The target was DOPA 4,5-dioxygenase from Aliivibrio.

Target sequence: MPQLDIHGYHIHVYFDESNIDYAIALTESVHKEYGYELGRINKKPVGPHPVWSRQVSFKQENYDEVLTYLTLHQNGLSILIHPLTDDEYLDHTQSAVWLGTPLKLDISIFTKK

Starting nanobody, numbered sequentially along the chain: QVQLVESGGGLVQPGGSLRLSCAASGFTSGGMSGYTMGWFRQAPGQGLEAVAAIFGFVDIPYYADSVKGRFTISRDNSKNTLYLQMNSLRAEDTAVYYCAAAENVYRVRPGYFAYWGQGTLVTVSS

Folding the sequences together gives this model.
């Protein structure tokens, strides 16, 4: 392997009070359609995530169908898709894909000094 | 002008089932599919409570926690009809049920819905 091994992917759907019902419904529909794992509904910043969010986990072999589904249904939401590798900093920076408006993540938690 | 007419309410025993319909008319040339539609309910002396909704164009459903697993929302865009299948009914489900519709809704709250039906009474009692 000339690069980092990918162990899977995370999706983070970001939202606020005005659109939380749609954001949650979208994550539920991804779970129902493809059977992917749902995270907790975070109604506060957690980890690198600067606003409210929910995680969905999926495998690399499902990347094409997940990306297609989210692209057609993101409807103005900010959505982060990133790989899971041994380099969490790269996962959340150079290797990240954004649908909608990118958010400024708190990546300082990955740069231990 | 969008008009919504509910039907299917009535008296049912606890544990029973009931199917509500909402006949819609007056949509634009695209019909019902572009509208977010939903069901709200109001028990005596209470405010309006969201029950279920279908978001426009994407047909992604929303359910209140109190009805998940018991109620199923659906619609037939060719007939301009919204449905609510209510199973495993409880006394707490007794209320007037309203059909509602609007464009560009992302939060299922009464204040975001522009068009409302007259309501249909559901009574769950022995």
């Amino acid at each position: 392997m000339p690069q980092l091994d990918i162990h899977g992917y995370h999706i983070h759907v970001y939202f606020d009070e005005s659109n939380i019902d749609y954001a949650i419904a979208l994550t539920e529909s991804v779970h129902k359609e493809y059977g992917y794992e749902l995270g907790r509904i975070n109604k506060k910043p957690v980890g690198p995530h600067p606003v409210w969010s929910r995680q969905v986990s999926f495998k690399q072999e499902n990347y094409d169908e997940v990306l297609t589904y989210l692209t057609l249904h993101q409807n103005g939401l900010s959505i982060l898709i990133h790989p899971l590798t041994d380099d969490e900093y790269l996962d959340h920076t150079q290797s990240a894909v954004w649908l909608g408006t990118p958010l400024k993540l708190d990546i300082s938690i990955f740069t231990k000094k | 002008q969008v008009q919504l007419v509910e039907s299917g309410g009535g008296l049912v025993q606890p544990g029973g089932s009931l199917r509500l319909s909402c006949a819609a008319s007056g949509f634009t040339s695209g019909g019902m599919s572009g509208y977010t539609m939903g069901w709200f309910r109001q028990a005596p002396g209470q405010g309006l409570e969201a029950v279920a909704a279908i978001f426009g164009f994407v047909d992604i459903p929303y359910y209140a926690d109190s009805v998940k697993g018991r109620f199923t929302i659906s619609r037939d865009n060719s007939k301009n009809t919204l449905y609510l299948q209510m199973n495993s009914l409880r006394a707490e489900d007794t209320a007037v049920y309203y059909c509602a519709a609007a464009e560009n809704v992302y939060r299922v709250r009464p204040g975001y819905f522009a068009y409302w039906g007259q309501g249909t009474l559901v009574t769950v009692s022995s």

All structures and binding effects described here were predicted by computation, and none was measured in the laboratory.

## Variant V108N

In the binder's CDR3, V108 formed a backbone hydrogen bond to target D21. As a result of V108N, predicted affinity was lost relative to the starting design, which remained the baseline. The variant could not be placed reliably on the target. Since asparagine offers the same backbone groups, the loss may have reflected a need for valine's branched, nonpolar side chain.

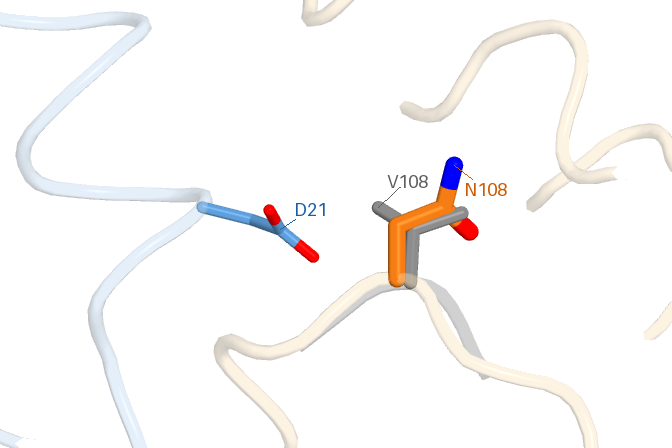
V108N near target D21, with the old side chain in gray, the new one in orange and the target in blue. Dashes in these pictures mark polar contacts in a single prediction; some don't hold up in repeat predictions, and the text doesn't count them.

## Variant F55R+Y62F

In CDR2, F55 lay against target D21, Y22 and A25, and binder Y62 also touched D21. Predicted affinity after F55R+Y62F was greatly reduced. No dependable complex emerged. Either a charge replacing the ring at 55 or the missing hydroxyl at 62 could have been responsible.

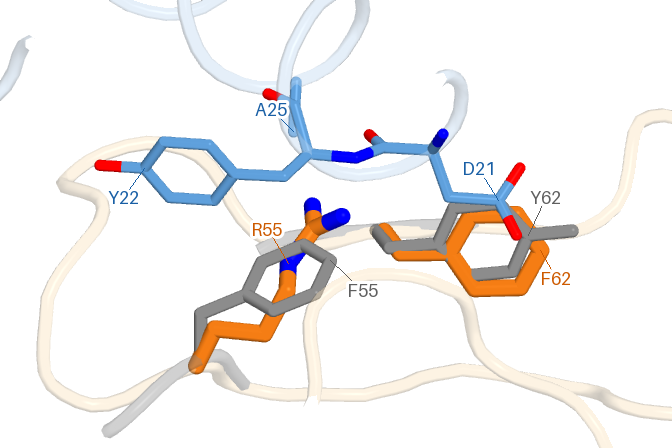
F55R+Y62F laid onto the earlier pose, with target D21, Y22 and A25.

## Variant R109S

R109, in CDR3, had no persistent contact with the target. The R109S variant was predicted to bind more strongly than the baseline and replaced it. Serine made no lasting contact either, although a salt bridge appeared between binder K68 and target E28. The benefit was probably indirect, perhaps because a small, neutral residue let the loop settle more easily.

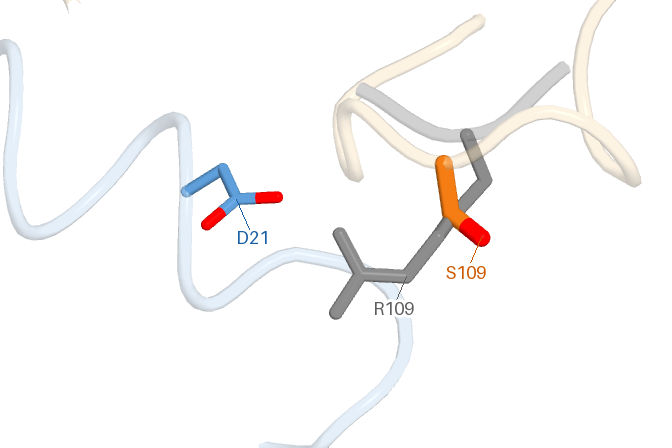
R109S, shown with target D21.

## Variant F55H

This substitution replaced the binder's phenyl ring that rested on target D21, Y22 and A25. Owing to F55H, the modelled complex weakened sharply. Its binding geometry was uncertain, but the smaller, more polar histidine ring was plausibly a poor match for the nonpolar surfaces of Y22 and A25.

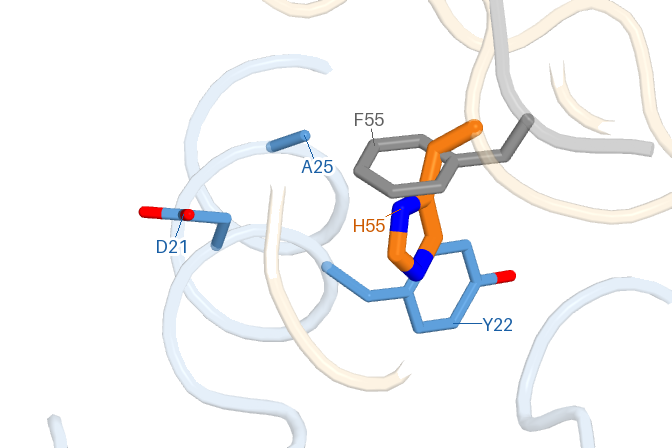
F55H laid onto the earlier pose, with target D21, Y22 and A25.

## Variant Y106H

Y106, in CDR3, contacted target N19, Y22 and N75 and shared a backbone hydrogen bond with Y22. When Y106H was put into the binder, predicted affinity rose greatly, and the substitution joined R109S in the baseline.

Histidine kept those contacts and added a hydrogen bond to target N75 and a backbone-to-backbone bond with target D21. Binder N104 and the backbone of binder G56 also bonded to N75, and binder Y112 met target S18. Binder F55 lost touch with target A25, and the K68 salt bridge disappeared. The smaller ring may have allowed both loops to gather around N75.

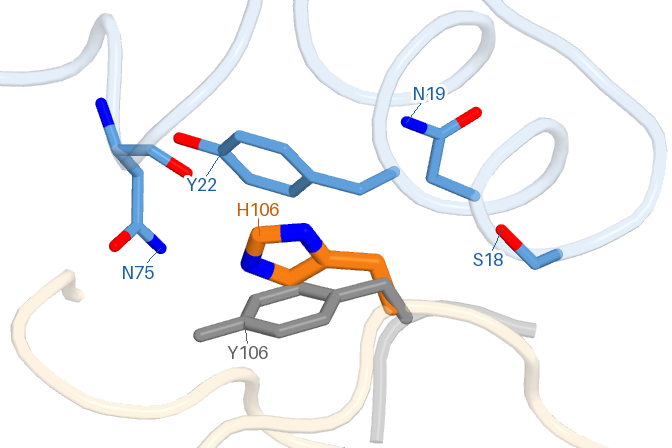
Y106H, shown with target S18, N19, Y22 and N75.

## Variant G111D

G111, in CDR3, made no regular contact with the target. As a result of G111D, computed affinity declined, and glycine was kept. Aspartate did not engage the target either, so the contacts offered no explanation. The loop may have needed glycine's conformational freedom.

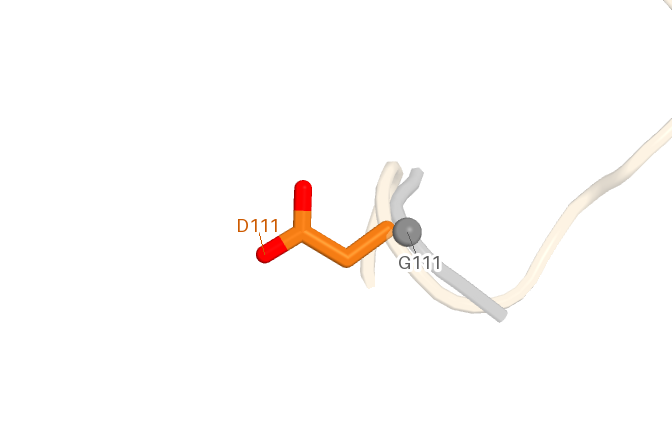
G111D, with no target residue close enough to be drawn.

## Variant G56A

The backbone of G56, in CDR2, was hydrogen-bonded to target N75. Expected affinity after G56A was reduced, leaving the baseline unchanged. Alanine preserved this bond, but the one from binder N104 to N75 was lost. Even a methyl group may have disturbed the arrangement of the two loops.

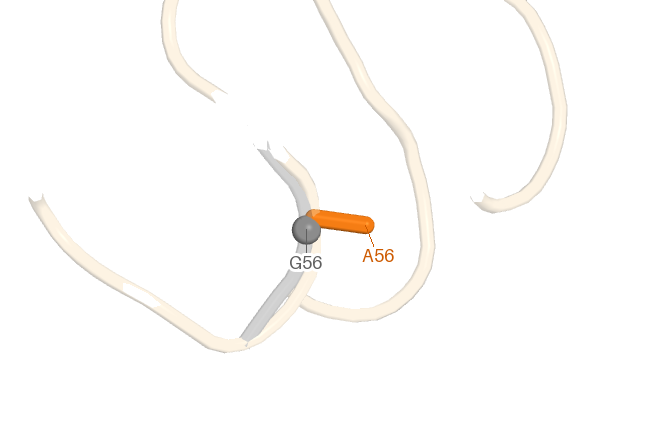
G56A, with no target residue within drawing distance.

## Variant S109R

S109R restored the original arginine at a binder position with no sustained target contact. This variant was predicted to be a far weaker binder than the baseline, so serine stayed. Arginine again found no stable partner. Binder R107 gained packing against target D21, but binder G56 and N104 both lost their bonds to target N75. Together with R109S, this suggested that position 109 acted through the conformation of CDR3.

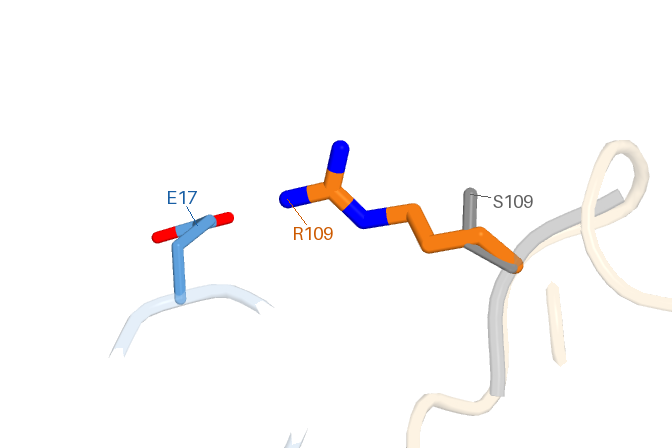
S109R, shown with target E17.

## Variant Y62V

Y62, in CDR2, rested against target D21. Owing to Y62V, the predicted complex weakened substantially. No reliable binding arrangement was obtained. Valine was probably too short to cover D21 as tyrosine had, and it also lacked the hydroxyl.

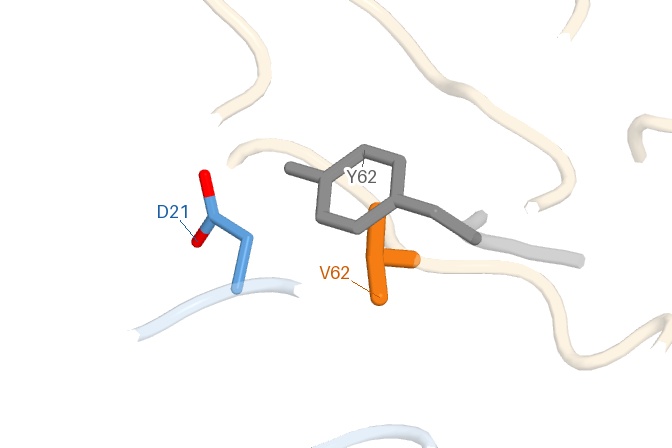
Y62V, shown with target D21.

## Variant N104E

N104, in CDR3, formed a hydrogen bond to target N75. When N104E was introduced, predicted affinity fell steeply. Glutamate held no lasting contact, and the backbone bonds from binder G56 to target N75 and from binder H106 to target D21 were lost. Binder R107 also left target S18, while binder K68 regained its salt bridge to target E28. Longer, charged and lacking an amide donor, glutamate probably could not sustain the network around N75.

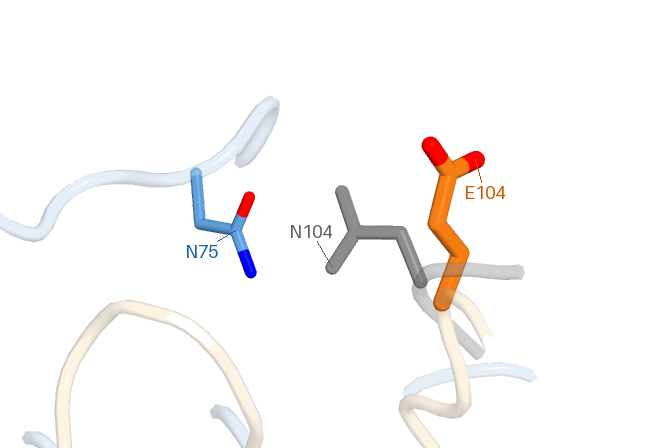
N104E, shown with target N75.

## Variant F57S

F57, in CDR2, only grazed target N75. As a result of F57S, much of the predicted affinity was lost. Serine made no persistent contact, binder G56 and N104 released target N75, and binder H106 lost its backbone bond with target D21. The K68 salt bridge returned without compensating. The phenyl ring may have supported the loops that did contact the target.

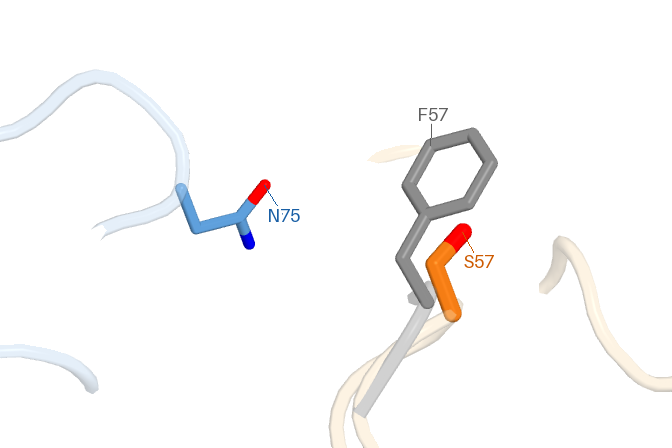
F57S, shown with target N75.

## Variant I60W+V108H

Binder I60 sat against the target's helical residues Y22, A25, L26 and H73, while binder V108 both touched target D21 and bonded to it through the backbone. Computed affinity after I60W+V108H was severely reduced. The binder's position was left unresolved. Both substitutions put rings in place of compact aliphatic side chains, so crowding was plausible at either site.

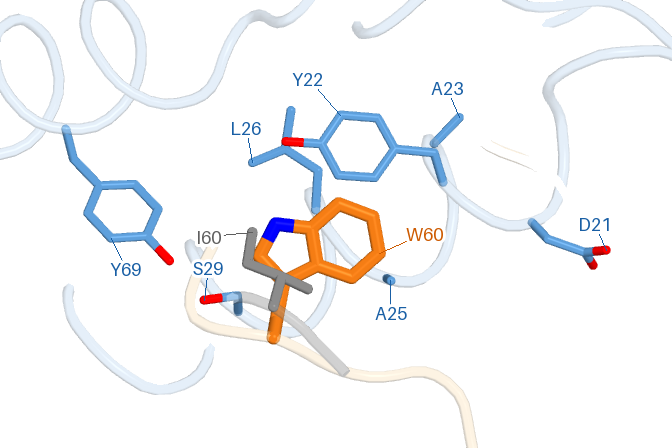
I60W, with the variant laid onto the earlier pose, among target D21, Y22, A23, A25, L26, S29 and Y69.

## Variant N104Y+R107K

Binder N104 bonded to target N75, and binder R107 formed salt bridges with target E17 and D21, bonded to the E17 backbone and touched S18. The N104Y+R107K variant was predicted to bind far more weakly than the baseline. It gave no trustworthy geometry. Tyrosine may have crowded N75, or lysine may have failed to span both acids as arginine's broad guanidinium group had, but the two effects could not be separated.

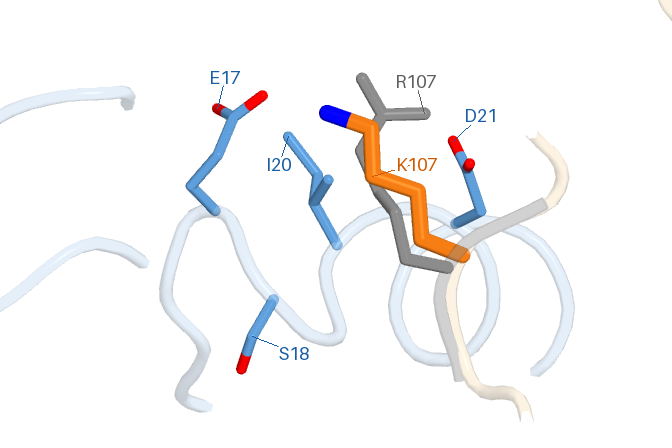
R107K, shown with target E17, S18, I20 and D21.

## Variant V108K

Binder V108 lay against target D21 and formed a backbone hydrogen bond to it. Owing to V108K, the modelled complex weakened greatly. No well-defined placement was found, despite the opposite charges of lysine and D21. As with asparagine, the result suggested a preference for a compact, nonpolar residue here.

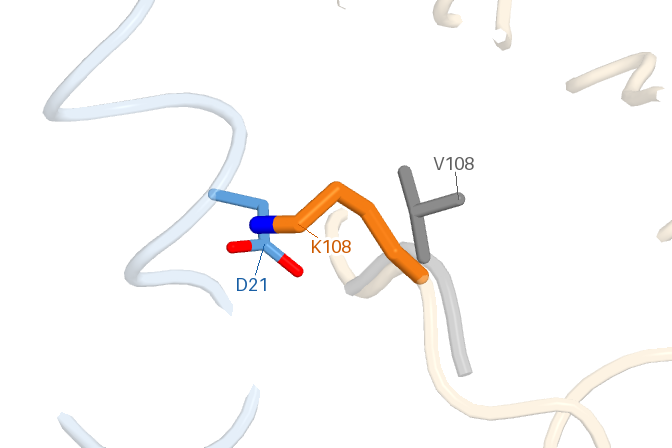
V108K laid onto the earlier pose, with target D21.

## Variant I60Y

I60, in CDR2, covered the patch formed by target Y22, A25, L26 and H73. When I60Y was put into the binder, expected affinity fell sharply. The binder shifted, leaving tyrosine against target A25 and E28. Binder G56 lost its bond to target N75, and binder R107 and Y112 left target S18, although F55 gained contact with target A25 and R107 with target D21. The ring was probably too bulky for the space isoleucine had occupied.

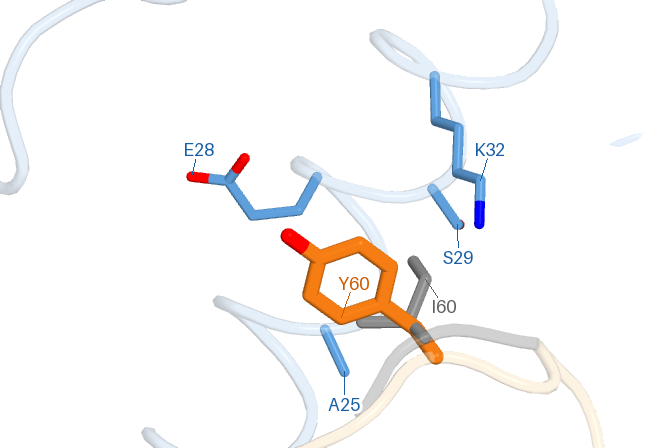
I60Y, with the old binder laid onto the new pose, beside target A25, E28, S29 and K32.

## Variant F55Y+Y112H

Binder F55 contacted target D21 and Y22, and Y112, in CDR3, leaned on target S18. As a result of F55Y+Y112H, the binder suffered a large loss of predicted affinity. The complex could not be modelled with confidence. An added hydroxyl at 55 or a smaller ring at 112 might have spoiled the fit, but neither was tested alone.

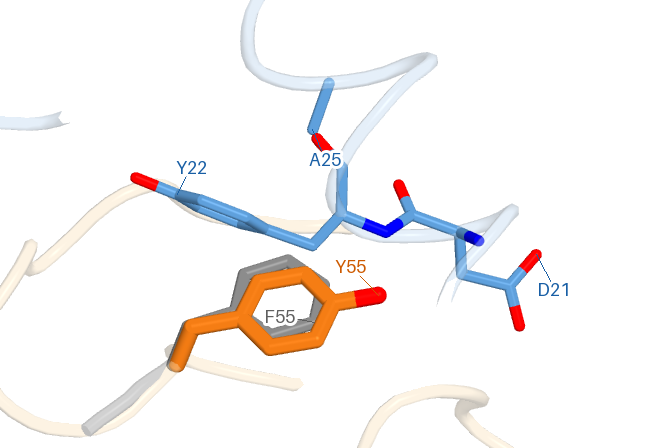
F55Y, with the variant laid onto the earlier pose, beside target D21, Y22 and A25.

## Variant S29F+H106K

The binder's S29, in CDR1, had no stable target contact. Its H106 touched target N19, Y22 and N75, bonded to N75, and shared backbone bonds with D21 and Y22. Predicted affinity after S29F+H106K was improved, and both substitutions entered the baseline.

Lysine kept the packing and backbone bonds, and its hydrogen bond now went to the backbone of target N75. Binder F29 made no lasting contact. Lysine's flexible chain and terminal amine may have suited the site, but an indirect contribution from F29 could not be excluded.

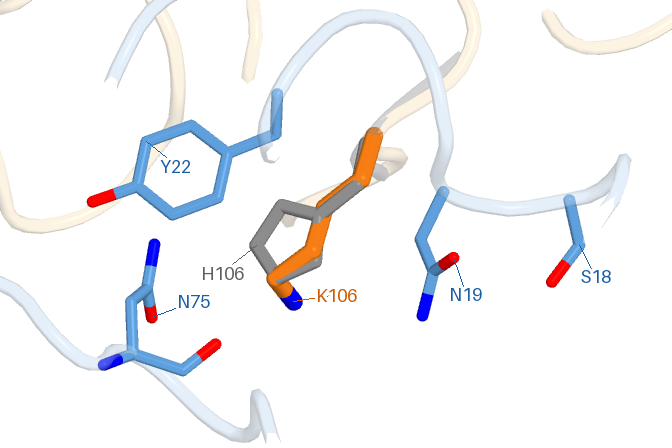
H106K, shown with target S18, N19, Y22 and N75.

## Variant F55L

In the new baseline, binder F55 still lay against target D21 and Y22. The F55L variant was predicted to be a much weaker binder and was not retained. Leucine only brushed target D21, Y22 and A25. Binder I60 lost contact with target Y22 and L26, and binder G56 lost its bond to target N75. Since histidine had also fared badly, the site appeared to need a side chain that was both flat and nonpolar.

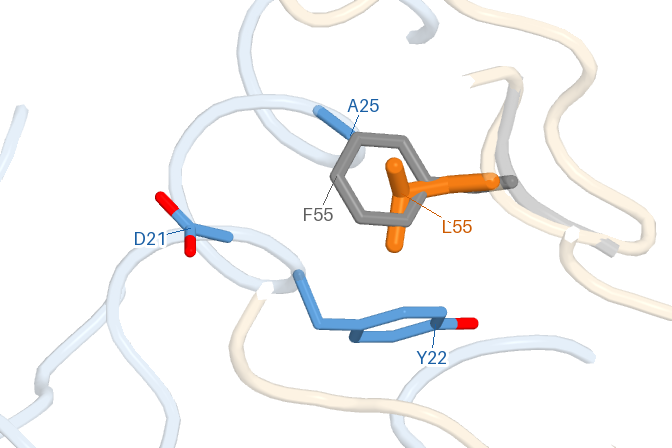
F55L, with the old binder laid onto the new pose, beside target D21, Y22 and A25.

## The final design and the target's preferences

The best design carried S29F+Y106K+R109S relative to the start. It was predicted to bind far more strongly, and its interface was modelled with confidence.

Final sequence: QVQLVESGGGLVQPGGSLRLSCAASGFTFGGMSGYTMGWFRQAPGQGLEAVAAIFGFVDIPYYADSVKGRFTISRDNSKNTLYLQMNSLRAEDTAVYYCAAAENVKRVSPGYFAYWGQGTLVTVSS

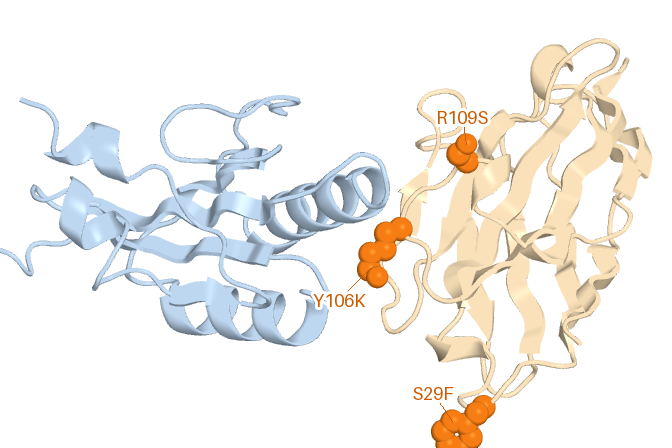
The final complex, with the target in pale blue, the binder in pale orange and side chains that differ from the start as orange spheres.

The predictions favored a largely nonpolar CDR2 surface against the target's helices. This comprised a phenyl ring at binder position 55 on target D21 and Y22, compact branched residues at 58 and 60 on target Y22 and H73, and tyrosine at 62 on target D21. Binder I60 also reached target A25 and L26, and the role of V58 was inferred from contacts alone.

In CDR3, the favored designs kept R107 between target E17 and D21, V108 against D21, and Y112 on target S18, although 107 and 112 were varied only in double substitutions. Target N75 linked the two binder loops through hydrogen bonds with G56, N104 and residue 106. Histidine outperformed tyrosine at 106, and lysine did better still when accompanied by S29F.

The predictions disfavored replacing F55, placing a bulky ring at 60, shortening 62 to valine, adding an acid at 104, or making 108 polar or charged. They also favored phenylalanine at 57, serine at 109 and glycine at 111, binder positions that scarcely met the target but probably shaped the loops that did.